The target is an exosome protein from an unclassified Nitrosopumilus, and the sequence used here may be just one domain of it.

Target sequence: MNVVLEIGTKNYLDDLLCIKKHLSHMETLVGCHASYTLSEPSSKFGWTFFKLEFKSNLQISISEKFSDTLLKYQLNDESQTFAKFMGDYFLSRGCNVKINPVN

The binder is a nanobody of 124 residues. Both chains are numbered sequentially, not by an antibody scheme.

Starting design: QVQLQESGGGLVQPGGSLRLSCAASGRTSSTSEGGWFRQAPGKGREFVASIDWSDGSTDYTDSVKGRFTISRDNAKNTMYLQMNNLKPEDTATYYCARDDDSSGLLLFNFVDHWGQGTQVTVSS

The two are predicted to dock like this:
Amino acid sequence: MNVVLEIGTKNYLDDLLCIKKHLSHMETLVGCHASYTLSEPSSKFGWTFFKLEFKSNLQISISEKFSDTLLKYQLNDESQTFAKFMGDYFLSRGCNVKINPVN
Amino acid sequence: QVQLQESGGGLVQPGGSLRLSCAASGRTSSTSEGGWFRQAPGKGREFVASIDWSDGSTDYTDSVKGRFTISRDNAKNTMYLQMNNLKPEDTATYYCARDDDSSGLLLFNFVDHWGQGTQVTVSS
């Protein structure tokens, strides 16, 4: 089952580039390639939303490499934990987005 | 309790080099990770580089790749940032950061220890 995150932004073009850049770097860190997709955007009330889908190999590789960090979140839901972790990663790298799990 | 102290900042001309040091005092875990962030005037603190103690892997922001090198000396409990070919846009206060998590991914929320900062100014 692929993990899907919804990404919310008020500056789509800049944040899309930021997301792509840091996803590419994350793939390099964990040894994956071309293992995610990004949806077309949808805009409402000054926000733009799009979906980020992780193929299983990417999600698993991230979760294994960063398992110690993921444990710090102490959440009951693995999807919420992964979404929070990815959100904190993007924010720490300058991508000012809101992230929620879809599934 | 761990305290971090940066040193090595200064004023340098474009194209010059500086080496920042971050010395830790006090007891740290046997596994840790560390890195450098910087903050230019009027901007937020941005990630520069990190190094994972467990496997030695490094991460750099794109604007410094090929010019900056992060390293560490376990015996001295000290991290270094070698900055070559400095540009005016590298002007900032540089902060070292340490996280006792062994993951190798330095995140704002989990920085356990920050230094006080050292100023790097690159101007002609």
């Amino acid at each position: 089952m692929n993990v899907v995150l919804e990404i919310g932004t008020k500056n789509y073009l800049d944040d899309l580039l930021c997301i792509k850049k840091h996803l590419s770097h994350m793939e390099t860190l964990v040894g994956c390639h071309a293992s995610y997709t990004l949806s077309e955007p949808s805009s409402k009330f000054g926000w733009t939303f799009f979906k980020l889908e992780f193929k299983s190999n990417l999600q698993i590789s991230i979760s294994e490499k960063f398992s110690d960090t993921l444990l710090k979140y102490q959440l009951n839901d693995e999807s919420q934990t992964f979404a929070k972790f990815m959100g904190d990663y993007f924010l720490s790298r300058g991508c000012n987005v809101k992230i929620n799990p879809v599934n | 309790q761990v305290q971090l102290q940066e040193s090595g900042g200064g004023l340098v001309q474009p194209g010059g080099s500086l080496r920042l040091s971050c010395a830790a005092s006090g007891r740290t875990s046997s596994t840790s990770e560390g890195g450098w962030f910087r903050q230019a005037p009027g901007k937020g603190r941005e990630f520069v580089a990190s190094i994972d103690w467990s496997d030695g892997s490094t991460d750099y922001t794109d604007s410094v790749k090929g010019r900056f090198t992060i390293s560490r000396d376990n015996a001295k409990n000290t991290m270094y940032l070698q900055m070559n070919n400095l540009k005016p846009e590298d002007t900032a206060t540089y902060y070292c950061a340490r996280d006792d998590d062994s993951s190798g991914l330095l995140l704002f929320n989990f920085v356990d220890h920050w230094g006080q900062g050292t100023q790097v100014t690159v101007s002609s």

Every structure and binding outcome below comes from computation, and none is an experimental measurement.

The site is helical. It combines the target's aromatic Phe66, Tyr73, Phe85 and Tyr89 with its charged Lys21, Lys65, Asp68, Lys72, Asp88 and Arg93. The starting nanobody meets it mainly through the CDR3 loop, with further contacts from CDR2 and the framework. Each candidate carries one or more replacements in the binder and is compared with the incumbent, the best design so far.

## Candidate 1

Problem: What does L106I do in CDR3?

Solution: It underperforms the starting design in silico. Leu106 uses its backbone to hydrogen-bond to the target's Arg93, and with isoleucine the model cannot place the binder reliably. Isoleucine branches right beside the backbone, which may disfavor the loop shape this bond needs.

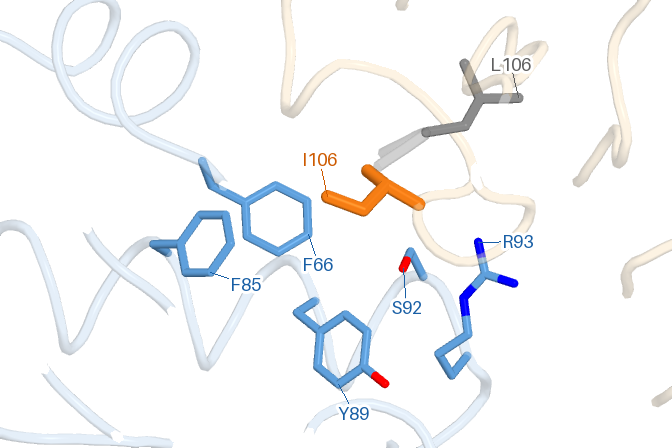
L106I near the target's Tyr89, Ser92 and Arg93, with the old side chain gray, the new one orange and target residues blue. Each close-up shows one of several predicted models, with close polar atoms joined by dashes; some don't hold up in repeat predictions, and the text doesn't count them.

## Candidate 2

Problem: How does L107Y, an aromatic replacement in CDR3, fare?

Solution: Predicted binding is reduced. Leu107 rests against the target's Phe85 and Tyr89, whereas the tyrosine variant has no dependable pose. Aromatic rings can pack well together, but a long, rigid side chain may not fit the space leucine occupies.

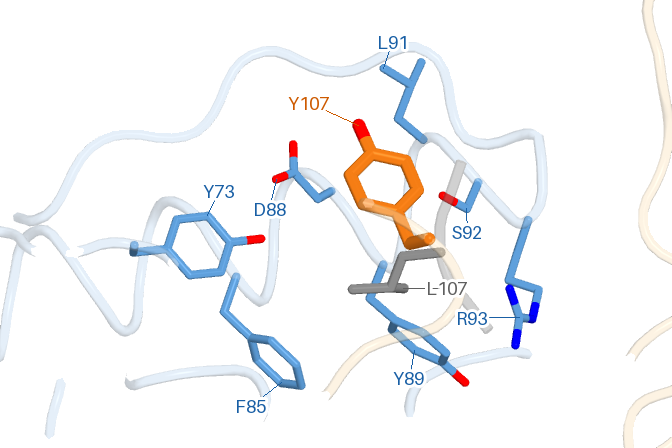
L107Y, overlaid on the incumbent's pose, near the target's Phe85, Asp88 and Tyr89.

## Candidate 3

Problem: What follows from S103V, which makes a small CDR3 residue nonpolar?

Solution: The candidate is predicted to bind more weakly. Ser103 touches the target's Phe66 and hydrogen-bonds to its Thr69. The variant's placement is uncertain, but valine is bulkier and has no hydroxyl, so it plausibly suits this partly polar spot less well.

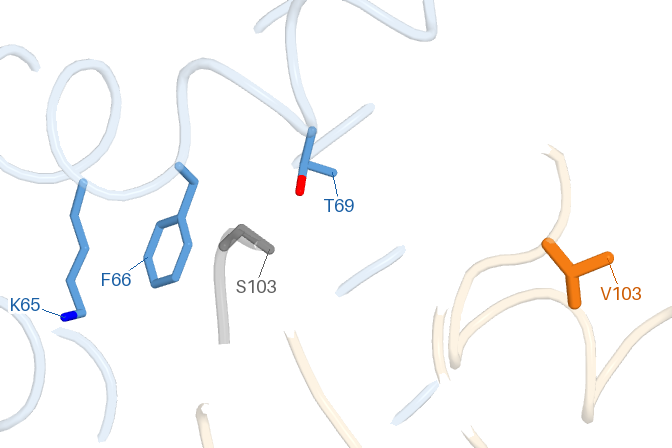
S103V, superimposed on the incumbent's pose, with the target's Lys65, Phe66 and Thr69.

## Candidate 4

Problem: How does L107F, a ring without a hydroxyl, compare with leucine?

Solution: It is a predicted loss. Leucine's fit against the target's Phe85 and Tyr89 gives way to an unresolved binding arrangement. Since phenylalanine and tyrosine both underperform, the ring's size or shape is a likelier cause than the hydroxyl.

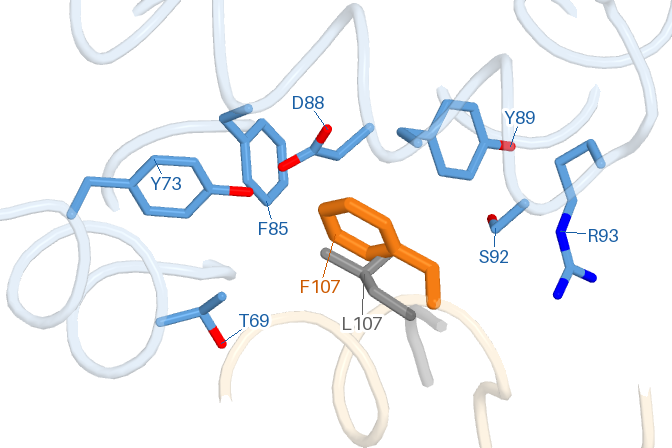
L107F among the target's Tyr73, Phe85, Asp88 and Tyr89.

## Candidate 5

Problem: What happens when F110W enlarges an aromatic residue in CDR3?

Solution: This candidate is less likely to bind, by the model. Phe110 lies against the target's Thr69, Lys72 and Tyr73, and no trustworthy complex emerges with tryptophan. The larger ring system may crowd that surface.

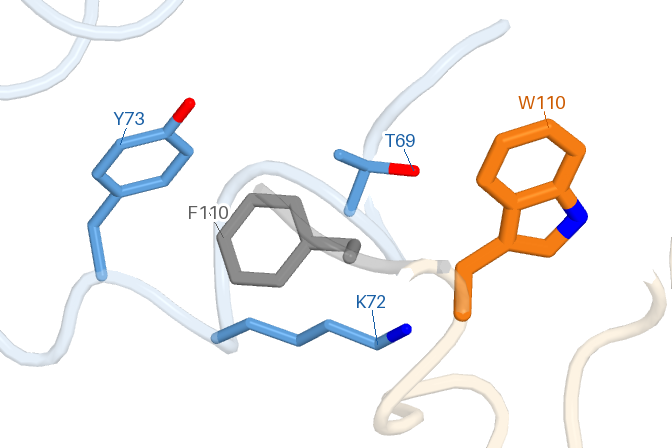
F110W, laid over the incumbent's pose, beside the target's Thr69, Lys72 and Tyr73.

## Candidate 6

Problem: What does L105I, which changes shape but not size, do in CDR3?

Solution: It outperforms the starting design in silico and becomes the incumbent. Ile105 nestles against the target's Phe66, Phe85 and Tyr89, just as leucine does, so the contacts alone do not explain the gain. Both side chains suit this nonpolar cluster, and isoleucine's branching may fit it more closely or steady the loop.

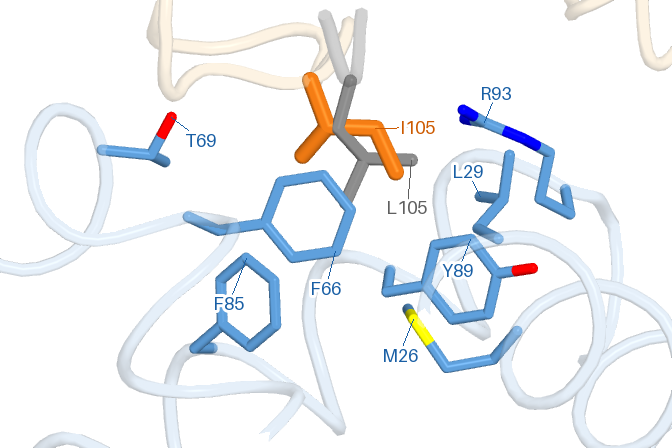
L105I with the target's Phe66, Thr69, Phe85 and Tyr89.

## Candidate 7

Problem: With Ile105 in place, how does L107W fare?

Solution: Predicted binding is sharply reduced. The incumbent's Leu107 contacts the target's Phe85, Asp88 and Tyr89, while the tryptophan variant cannot be positioned with any certainty. Every aromatic tried here underperforms, which suggests limited room.

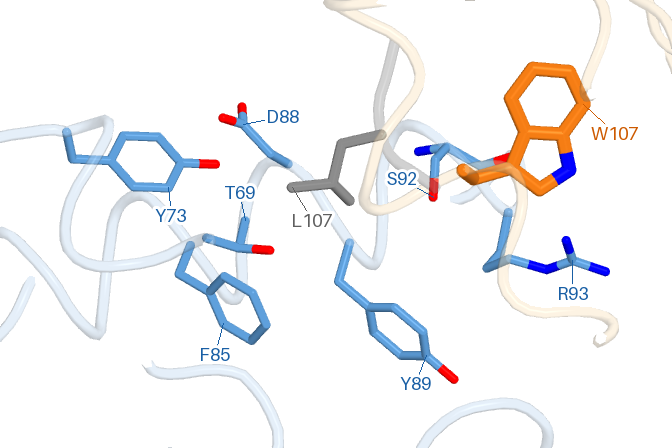
L107W near the target's Phe85, Asp88, Tyr89 and Ser92.

## Candidate 8

Problem: What is the effect of D59T+L107S, spanning CDR2 and CDR3?

Solution: The pair is a large predicted loss. Asp59 forms a salt bridge with the target's Arg93, hydrogen-bonds to its His22 and touches its His25. Threonine lacks the charge for that bridge, and serine offers little of Leu107's nonpolar surface to the target's Phe85 and Tyr89. The model settles on no clear pose, and either replacement could be responsible.

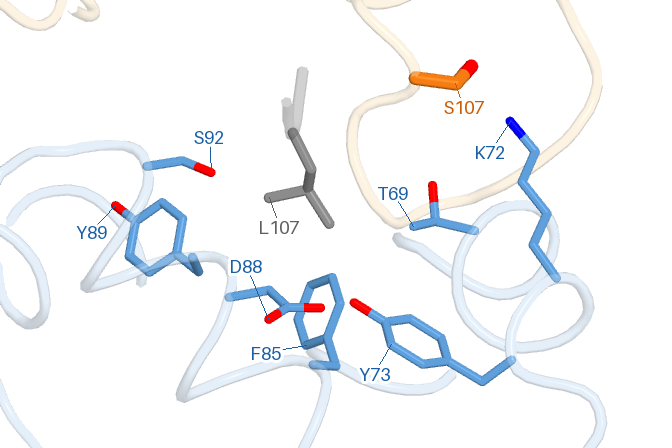
L107S, overlaid on the incumbent's pose, with the target's Phe85, Asp88 and Tyr89.

## Candidate 9

Problem: What happens when F108L+F110L exchanges two CDR3 rings for leucines?

Solution: The candidate is predicted to bind much more tightly and takes over as the incumbent, keeping Ile105. Leu108 preserves the packing and backbone hydrogen bond with the target's Ser92, and Leu110 still leans on the target's Lys72 and Tyr73.

The differences appear elsewhere. The binder's Ser102 gains hydrogen bonds to the target's Asp68, and its Ser103 bonds backbone to backbone with the target's Ser67, although its Asp59 loses the salt bridge to the target's Arg93. Smaller side chains may let the loop seat itself better, but neither replacement can be credited alone.

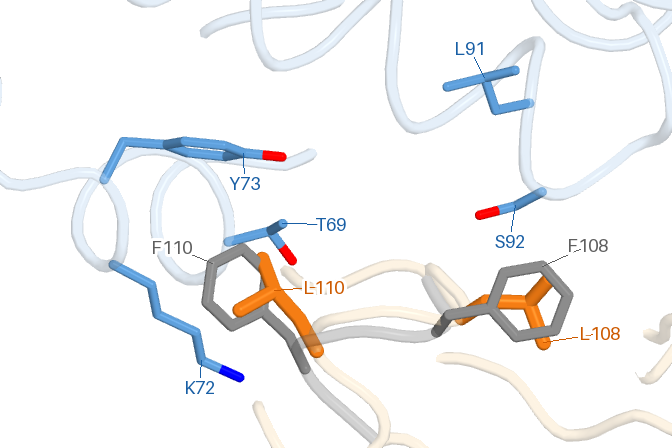
F108L+F110L with the target's Lys72, Tyr73, Leu91 and Ser92.

## Candidate 10

Problem: How does D101H+L107W fare in the leucine-rich CDR3?

Solution: It underperforms badly in silico. Asp101 sits against the target's like-charged Asp68 but makes a salt bridge with its Lys72, so histidine would remove an attraction along with a repulsion. Leu107 now touches the target's Thr69 as well as Phe85, Asp88 and Tyr89. The variant yields no reliable pose. L107W is already a large predicted loss by itself, so histidine's effect remains unknown.

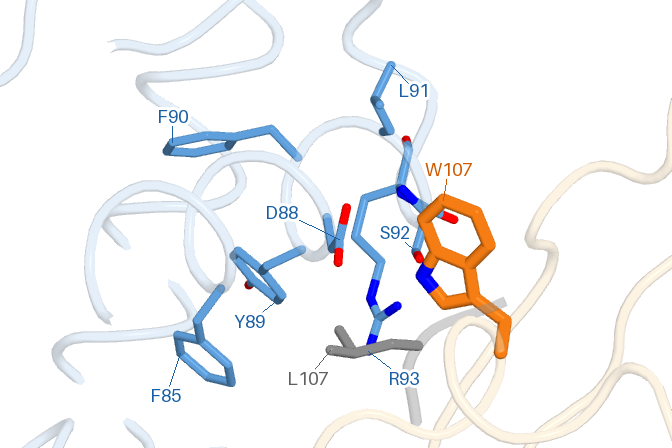
L107W, superimposed on the incumbent's pose, near the target's Phe85, Asp88, Tyr89 and Arg93.

## Candidate 11

Problem: What comes of the conservative CDR2 pair S54T+D55E?

Solution: The result is far less likely to bind, by the model. Ser54 only grazes the target's Lys65, and Asp55 its Thr28, and neither replacement keeps a consistent contact. Elsewhere, the binder's Asp52 loses its salt bridge to the target's Lys65, while its Asp101 and the backbone of its Ser102 lose contact with the target's Asp68. The added bulk may shift CDR2 and, with it, the binder's seating.

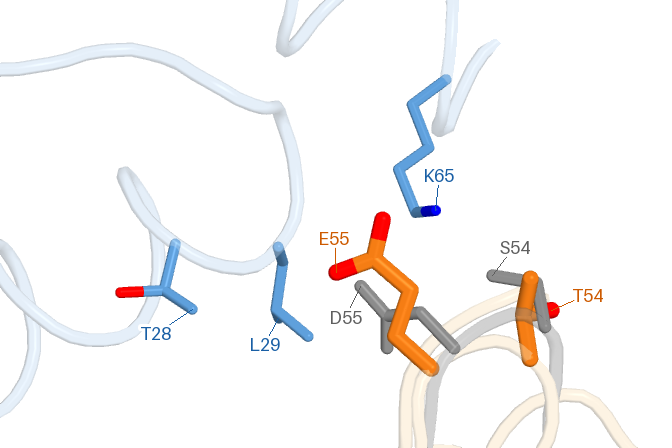
S54T+D55E near the target's Thr28, Leu29 and Lys65.

## Candidate 12

Problem: What do the amide side chains of S54Q+I105N do in CDR2 and CDR3?

Solution: Predicted binding falls steeply. Ser54 scarcely reaches the target, whereas Ile105 packs against the target's Phe66, Thr69, Phe85 and Tyr89, with a backbone hydrogen bond to Thr69. The variant's pose is unresolved. Putting polar asparagine into that aromatic cluster is the likelier cause, though glutamine may contribute.

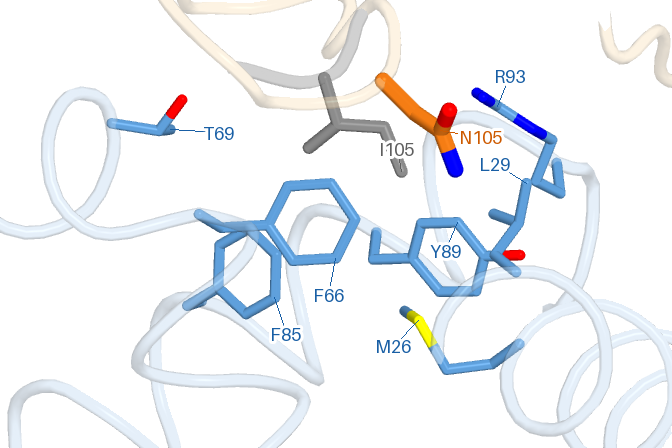
I105N among the target's Phe66, Thr69, Phe85 and Tyr89.

## Candidate 13

Problem: How does N109G+L110F, which restores one original CDR3 ring, compare?

Solution: It is predicted to bind much more weakly. Asn109 touches and hydrogen-bonds to the target's Asp88, while glycine makes no lasting contact. Phe110 meets the target's Lys72 and Tyr73 as leucine does. The binder also loses its salt bridges from Asp52 and Asp62 to the target's Lys65 and Lys21, respectively, and the backbone bond from its Ser102 to the target's Asp68. A looser loop, the returning ring or both could account for this.

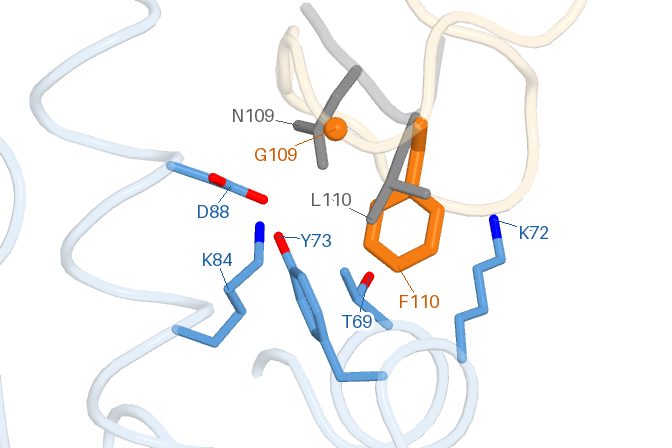
N109G+L110F with the target's Lys72, Tyr73, Lys84 and Asp88.

## Candidate 14

Problem: What does L106P do in the middle of CDR3?

Solution: It brings a large predicted loss. Leu106 still makes its backbone hydrogen bond to the target's Arg93, and the proline variant cannot be placed convincingly. Proline and isoleucine both restrict the backbone more than leucine does, so loop geometry may explain both results here.

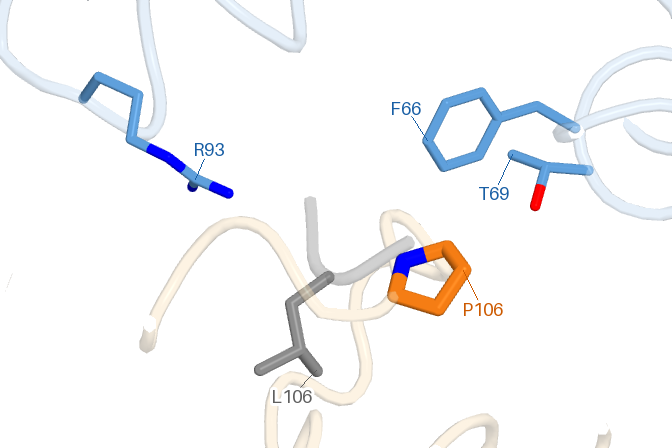
L106P near the target's Phe66, Thr69 and Arg93.

## Candidate 15

Problem: What follows from S102W+L108Q, one larger and one more polar CDR3 residue?

Solution: Predicted binding is greatly reduced. Trp102 rests on the target's Thr69 but gives up serine's hydrogen bonds to its Asp68. Gln108 retains the backbone bond to the target's Ser92 without leucine's packing. The binder's Asp52 also parts from the target's Leu29 and Lys65. The new tryptophan contact, and relief of the repulsion between the binder's Asp101 and the target's Asp68, apparently do not compensate. The two replacements' shares cannot be separated.

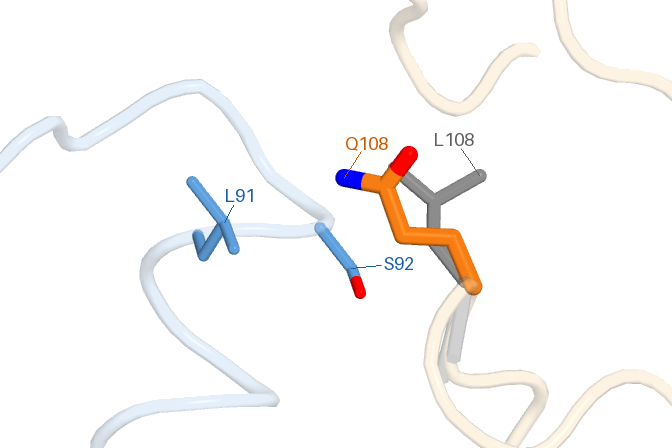
L108Q beside the target's Leu91 and Ser92.

## Candidate 16

Problem: What happens when D55S removes a charge from CDR2?

Solution: Predicted binding is improved, and this candidate becomes the incumbent. Asp55 forms a salt bridge with the target's Lys65 in the starting design, but by now it only brushes the target's Thr28, and the binder's Asp52 pairs with that lysine. Ser55 has no persistent target contact, so the contacts do not explain the gain. Removing an unpaired charge from an acidic loop may help.

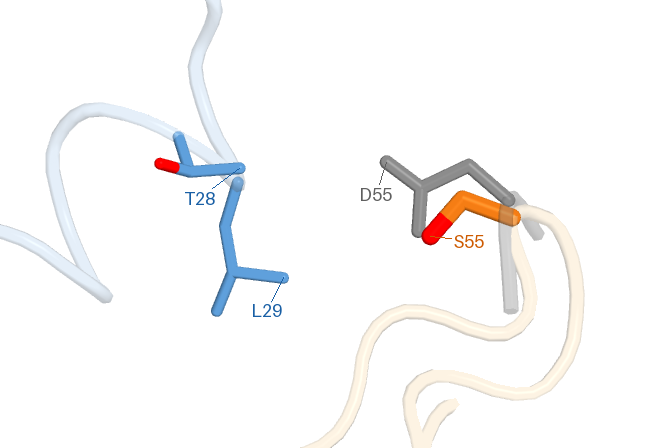
D55S near the target's Thr28 and Leu29.

## What the target wants

The best design is candidate 16, which carries D55S+L105I+F108L+F110L. It far outperforms the starting design in silico, and its interface is modelled with confidence.

Final design: QVQLQESGGGLVQPGGSLRLSCAASGRTSSTSEGGWFRQAPGKGREFVASIDWSSGSTDYTDSVKGRFTISRDNAKNTMYLQMNNLKPEDTATYYCARDDDSSGILLLNLVDHWGQGTQVTVSS

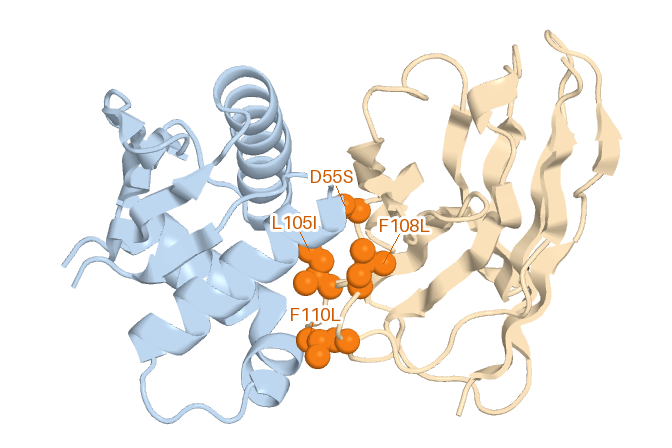
The whole final complex, with the target pale blue, the binder pale orange and the side chains that differ from the start as orange spheres.

The predictions favor an aliphatic CDR3 against the target's aromatic patch. The binder's Ile105 meets the target's Phe66, Phe85 and Tyr89, and its Leu107 shares the latter two. Leucines at binder positions 108 and 110, favored as a pair, cover the target's Ser92, Lys72 and Tyr73. Leu106 is preferred in the binder where the backbone bonds to the target's Arg93.

Around this core, the predictions favor small polar residues: the binder's Ser102 and Ser103 by the target's Asp68, and its Asn109 by the target's Asp88. Acidic groups answer the target's positive charges, with binder Glu33 at target Arg93, Asp52 at Lys65, Asp59 and Asp62 at Lys21, and Asp101 at Lys72, though none of these is tested alone. At binder position 55, on the edge of the interface, neutral serine is preferred to aspartate.

In the binder, the predictions argue against aromatic rings at 107, tryptophan at 110, valine at 103, and isoleucine or proline at 106. With less certainty, because the evidence comes from paired replacements, they also discourage polar residues at 105, 107 and 108, glycine at 109, and added bulk at 54, 55 and 102.